# A two-helix minibinder on a pentapeptide repeat protein

An isoleucine, lying between two alanines in a loop, offered a hydrophobic foothold on the target, a pentapeptide repeat-containing protein from Nostocaceae. The starting binder, a 72-residue miniprotein, laid two helices across this loop region. All structures and binding outcomes described here were predicted by computation, and none was measured.

Target sequence: MSGVNFISAIANGANFEESNLSGANFEDADLGNAILRKVNLKNANLTNVNLSGANLSLANLNGANLRGAKLVGVKLDGASLCKTIMPNGTQNEC

Starting binder: SSPLLSEEELNEMIEIANRFARLAKRIEKKLGIKSKKLKKLVKKITTRMINGIIKILKEQQKEEKKKKKKKQ

The two are predicted to dock like this:
């Protein structure tokens, strides 16, 4: 359930829409152009992930770790980013 | 009914897809082949495997929600 291991996964364009992936590990994964609308990624490990062109509209990224992530062209409209570690390593405030 | 796959089985399916991709990269490097066609094919296959796994995960999450509603 929340322990799903996507480390280094090649998932370009994959459709994760509305799935619950809280706590999942996406370290080093390639999620370029993935559909992640309304996904639950609370506390997920997204370190060094490629999210370029991905759609994270309305996603829950609270507590997720995006250190080193690529976010070029990502859609984040309405996404929740409370306590999220951003690509540069700084943590958002609530 | 029971879940389609356990979390361990889901992780194993994901790891198989990852191992396929890693093996393809290792062979490409070993033989010195820089083929865009091979890279594209590997990415296509791996993405289809991942999409199938995600579809199964979504079905299981729907079934778990239904079970919780019935218990309450």
């Amino acid at each position: 359930m929340s322990g799903v291991n996507f480390i280094s996964a090649i998932a370009n364009g994959a459709n994760f829409e509305e799935s619950n992936l809280s706590g999942a590990n996406f370290e080093d994964a390639d999620l370029g152009n993935a559909i992640l609308r309304k996904v639950n990624l609370k506390n997920a490990n997204l370190t060094n992930v490629n999210l370029s062109g991905a759609n994270l509209s309305l996603a829950n990224l609270n507590g997720a770790n995006l250190r080193g992530a690529k976010l070029v062209g990502v859609k984040l409209d309405g996404a929740s980013l409370c306590k999220t570690i951003m690509p540069n390593g700084t943590q958002n405030e609530c | 009914s029971s879940p389609l796959l356990s979390e361990e089985e889901l992780n194993e399916m994901i790891e198989i897809a990852n191992r396929f991709a890693r093996l393809a990269k290792r062979i490409e490097k070993k033989l010195g082949i820089k083929s865009k066609k091979l890279k594209k094919l590997v990415k296509k296959i791996t993405t289809r495997m991942i999409n199938g796994i995600i579809k199964i995960l979504k079905e299981q999450q729907k079934e778990e929600k239904k079970k919780k509603k019935k218990k309450q």

Binder helix 1 ran along the target from G3 to that isoleucine, I10, and helix 2 continued from there to N20. Each mutant was compared with the baseline, the best design up to that point.

## 1. K58→P

K58→P, in helix 2, was predicted to diminish binding sharply. The lysine had hydrogen-bonded to the backbone of target E17 and rested against S19, whereas the mutant could not be placed with confidence. Proline cannot donate that bond and probably also disturbed the helix.

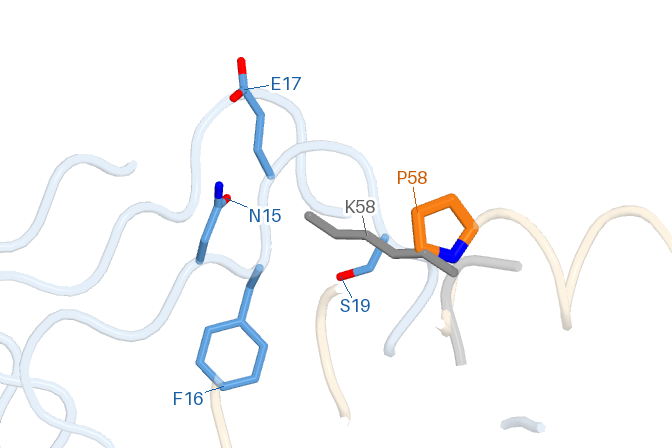
K58→P laid onto the earlier design's pose near target N15, F16, E17 and S19, with the old side chain gray, the new one orange and target residues blue. Each close-up shows one of several predicted models, with close polar atoms joined by dashes; the text follows the consensus of the predictions, so the two can differ.

## 2. I14→F

With I14→F in helix 1, predicted affinity fell steeply. The isoleucine had lain against target F6, and its replacement left no reliable binding mode. Both side chains are hydrophobic, which suggests that the ring's size or shape was the difficulty.

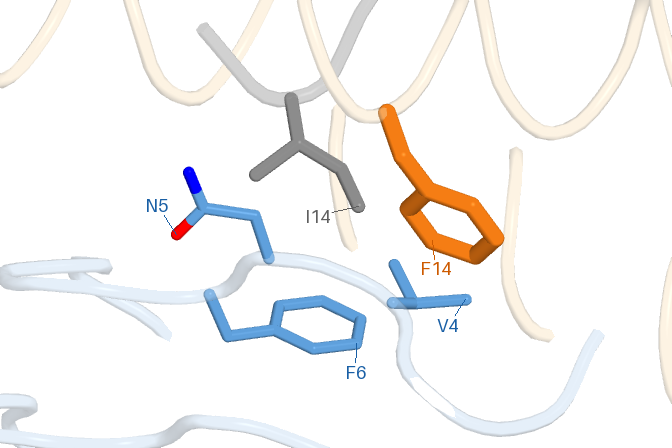
I14→F beside target V4, N5 and F6.

## 3. N51→M

N51→M, in helix 2, came out level in the prediction. A hydrogen bond to the backbone of target N15 gave way to packing against A14. Binder T47 traded its bond to target N12 for contact with A11, while binder N18 and A21 lost touch with target A9 and I10. The new packing may have offset these losses.

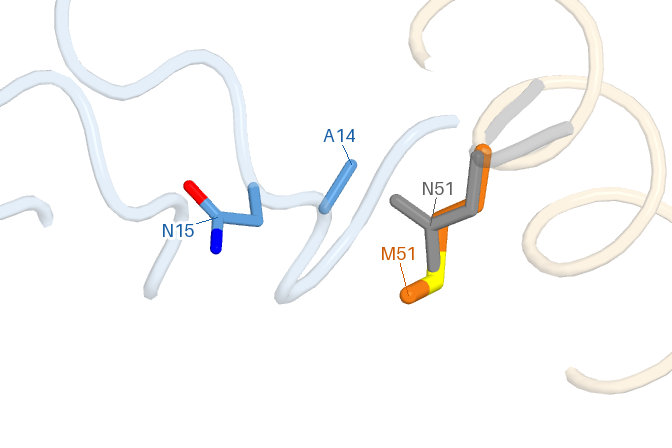
N51→M beside target A14 and N15.

## 4. Q61→L

The Q61→L mutant, altered late in helix 2, came out far behind in the prediction. Glutamine had both touched target N20 and hydrogen-bonded to its backbone. Leucine has no polar group to do so, and the uncertain placement of the mutant suggested that this bond helped anchor the helix.

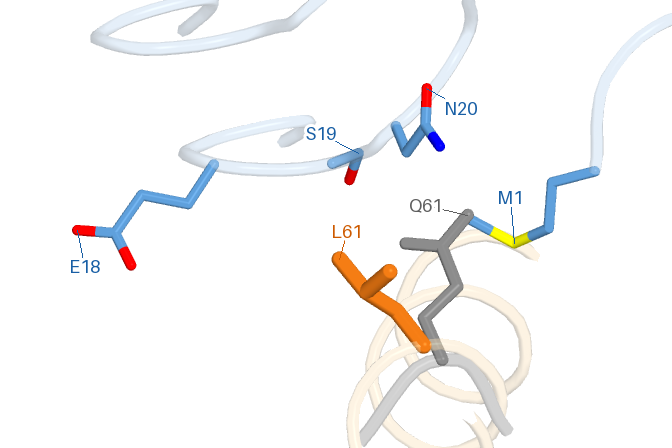
Q61→L with target M1, E18, S19 and N20.

## 5. K58→N

Predicted affinity fell with K58→N. Asparagine hydrogen-bonded to target S19 but gave up lysine's bond to the E17 backbone, and binder T47 lost its bond to target N12. Polarity alone apparently could not replace lysine's reach and charge.

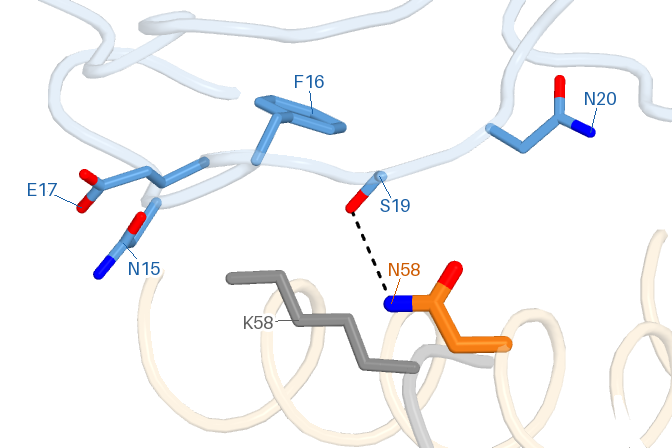
K58→N with target N15, F16, E17, S19 and N20.

## 6. K58→L

K58→L was predicted to diminish binding, and the mutant's position on the target was uncertain. Leucine suits a helix but cannot bond to the backbone of target E17, so the result pointed to a role for lysine's amino group.

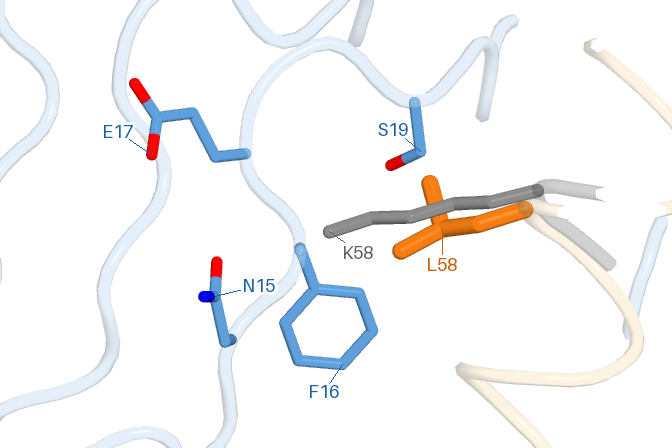
K58→L beside target N15, F16, E17 and S19.

## 7. N51→F

N51→F left predicted affinity essentially unchanged. The ring settled against target G13 and A14, while the bond to the N15 backbone disappeared, as did the one from binder T47 to target N12. As with methionine, packing seemed to compensate without adding anything.

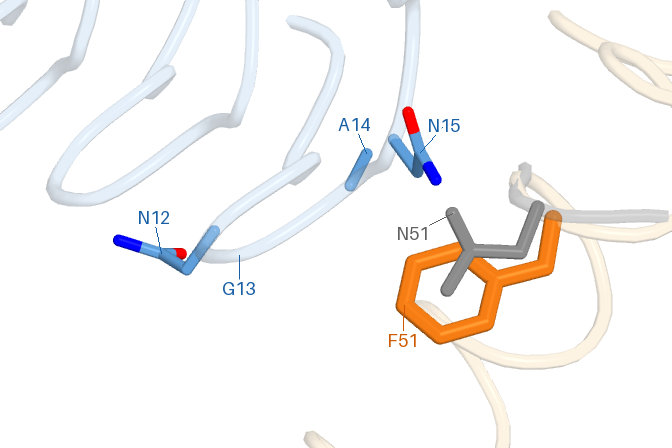
N51→F with target N12, G13, A14 and N15.

## 8. T46→S

T46→S, in helix 2, was predicted to boost binding greatly and became the baseline. Threonine had only packed against target I10, whereas serine also hydrogen-bonded to its backbone. Binder T47 gained contact with target A11 and A14, and binder N11 with target V4. Removing a methyl group probably let the hydroxyl reach its partner and the helices sit more snugly.

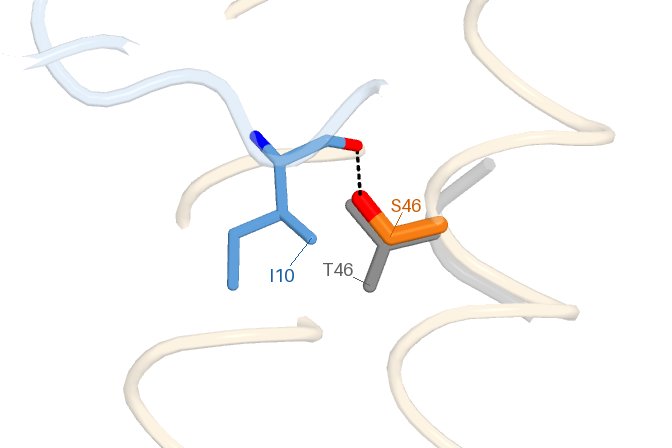
T46→S beside target I10.

## 9. S46→V

The S46→V mutant came out behind in the prediction. Valine still touched target I10 but could not bond to its backbone. Binder T47 lost contact with target A11, although binder E7 gained a bond to the backbone of target V4. Valine and threonine both branch next to the main chain, so this spot appeared to prefer an unbranched hydroxyl side chain.

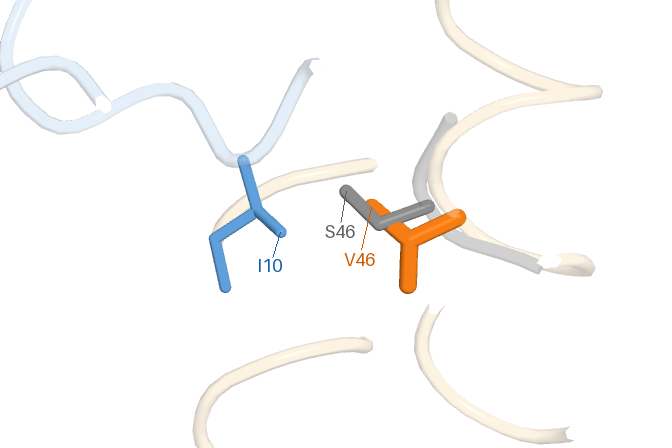
S46→V beside target I10.

## 10. N18→D

N18→D, in helix 1, made predicted affinity fall sharply. In the baseline, asparagine hydrogen-bonded to the backbone of target I7 and touched A9, but the mutant had no dependable placement. Aspartate is similar in shape yet negatively charged and unable to donate a hydrogen bond, probably a poor match for a backbone carbonyl.

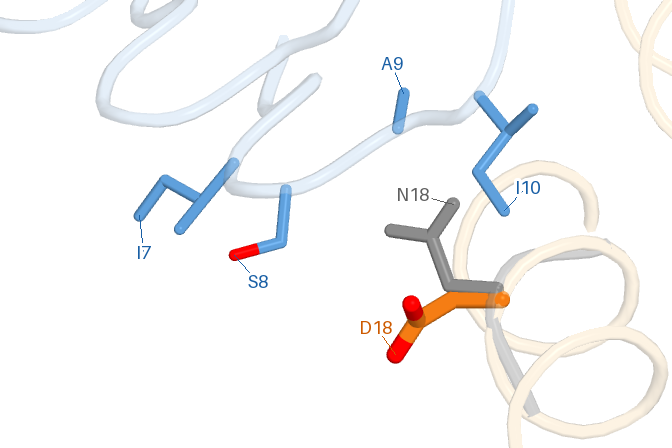
N18→D with target I7, S8, A9 and I10.

## 11. K58→I

K58→I came out behind in the prediction. In this baseline, lysine hydrogen-bonded to target N15 and the backbones of N15 and E17, and lay against F16, E17 and S19. Isoleucine kept only the S19 contact, and binder S46 lost its bond to target I10. Every replacement tried here lacked lysine's long reach and charged tip, a plausible common cause of the losses.

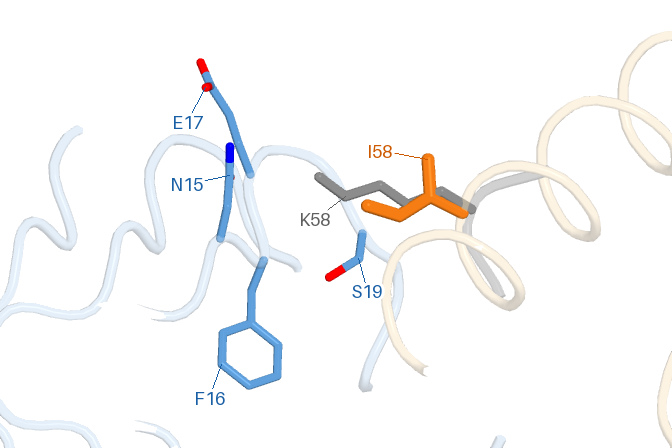
K58→I beside target N15, F16, E17 and S19.

## 12. E7→N

E7→N, early in helix 1, was predicted to diminish binding. Glutamate had rested on target G3, while asparagine bonded to the backbone of S2. Binder N11 lost contact with target V4, and binder K58 no longer packed against target E17. The new bond apparently did not repay the lost packing.

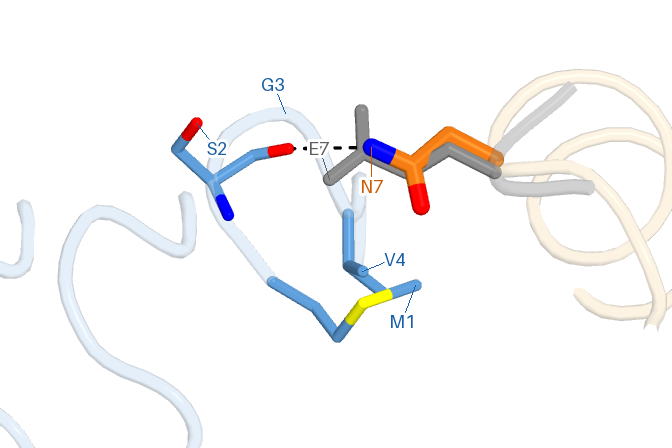
E7→N with target M1, S2, G3 and V4.

## 13. K43→Y

Predicted affinity fell heavily with K43→Y in helix 2. Tyrosine kept lysine's contact with target I10 and added N12. However, binder T47 lost target A11, and binder K58 lost its bond to the target N15 backbone and its packing on E17. The ring may have unseated the helix, and losing a positive charge near target D30 may also have mattered.

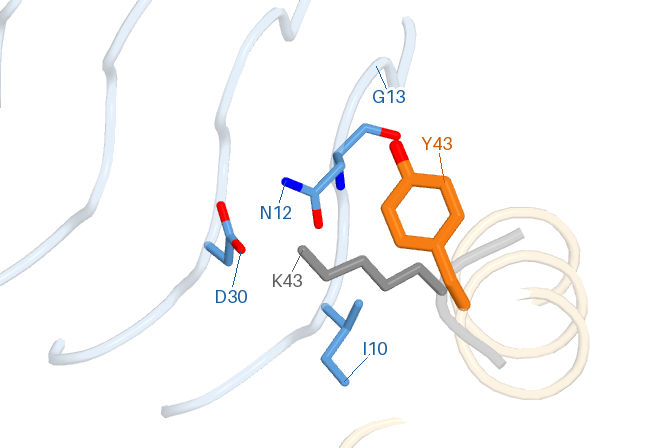
K43→Y with target I10, N12, G13 and D30.

## 14. I54→L

I54→L, in helix 2, came out ahead in the prediction and was carried forward. Both residues packed against target F16, so the contacts did not explain the gain. Leucine may have fitted the ring better or stabilized the helix.

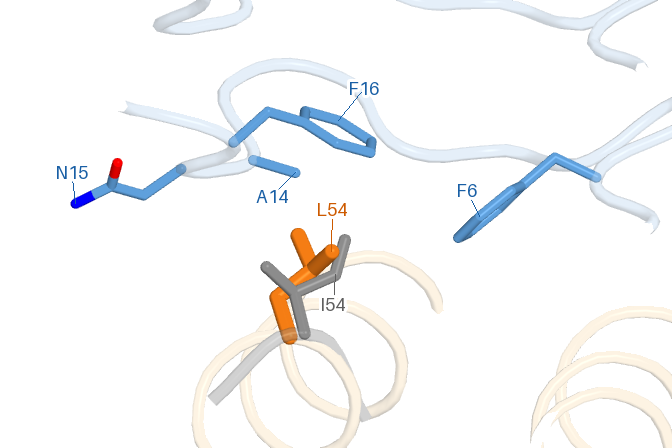
I54→L with target F6, A14, N15 and F16.

## 15. E63→L

The prediction barely moved with E63→L, and the substitution was not kept. Neither residue made a lasting contact with the target from this position in helix 2, which probably explained the indifference.

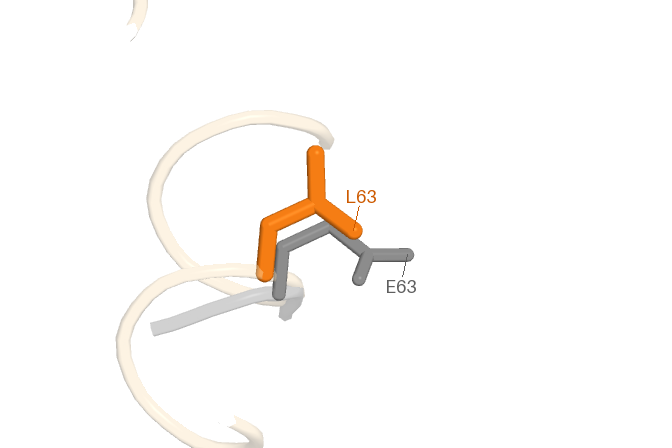
E63→L, with no target residue close enough to be drawn.

## 16. N11→W

N11→W, in helix 1, was predicted to diminish binding severely. Asparagine had hydrogen-bonded to the backbones of target G3 and N5 and touched V4 and N5. Tryptophan instead lay against target M1, V4, F6 and L21, and the binder shifted. Binder E15 gained contact with target V4, and binder N18 with target N5 and F6, but binder E7 and L10 lost their packing on the G3–V4 stretch. The broad hydrophobic contact seemed a poor exchange for the backbone bonds and original seating.

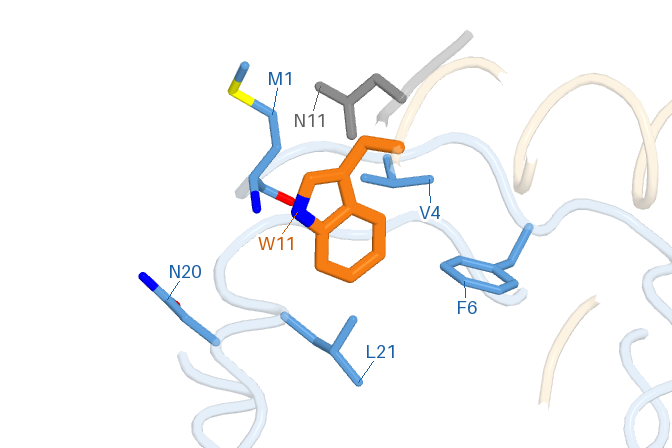
N11→W with target M1, V4, F6, N20 and L21, the old binder laid onto the new pose.

## 17. N18→K

With N18→K, predicted affinity rose, and the mutant became the baseline. Lysine preserved the bond to the backbone of target I7 and the contact with A9, and added a hydrogen bond to N5. Set beside the aspartate result, this suggested that the position called for a hydrogen-bond donor, preferably a long, positive one.

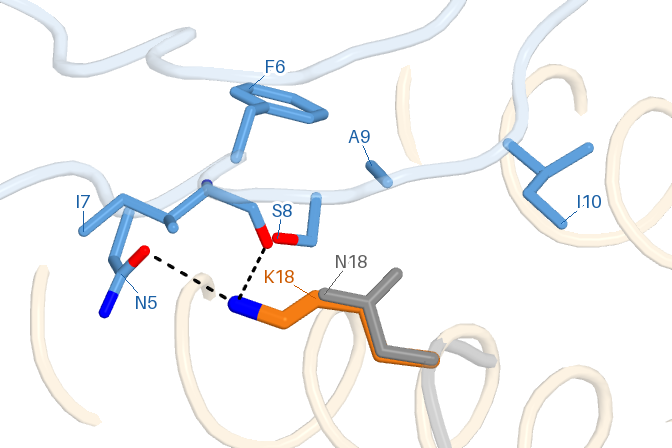
N18→K with target N5, F6, I7, S8, A9 and I10.

## The final design

The best design combined T46→S, I54→L and N18→K. It came out far ahead of the starting binder in the prediction, with a confidently modelled interface.

Final binder: SSPLLSEEELNEMIEIAKRFARLAKRIEKKLGIKSKKLKKLVKKISTRMINGILKILKEQQKEEKKKKKKKQ

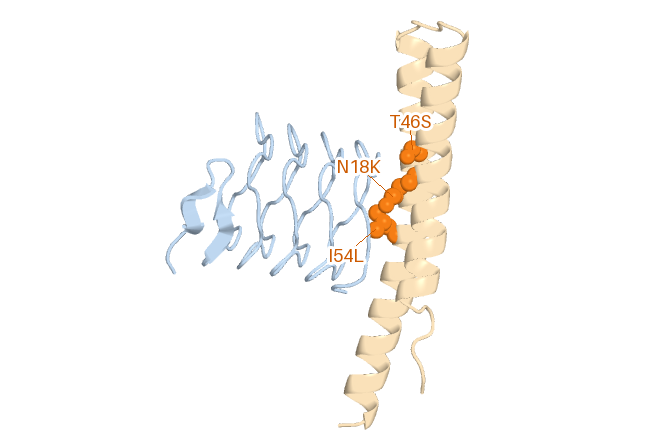
The final complex, with the target pale blue, the binder pale orange and side chains that differ from the start as orange spheres.

## What this target wants from a binder

The predictions favored polar side chains able to reach the exposed backbone of the target's loops. In helix 1, binder E7 and N11 held the stretch from target M1 to N5, and K18 bridged target N5 and I7. In helix 2, they favored a small serine at 46 for target I10, a long lysine at 58 for N15 and E17, and glutamine at 61 for N20. Binder T47 bonded to the backbone of target N12, and binder K43 formed a salt bridge with target D30.

Around the target's aromatic rings, the models favored aliphatic residues, with binder I14 against F6 and binder L54 against F16. Binder L10, A21 and I50 supplied further packing, though they were never varied. Positions 51 and 63 tolerated the hydrophobic replacements tried, without benefit.

The predictions argued against aromatic bulk at binder positions 11, 14 and 43, negative charge at 18, branching at 46, asparagine at 7, leucine at 61 and shorter, uncharged residues at 58, especially proline.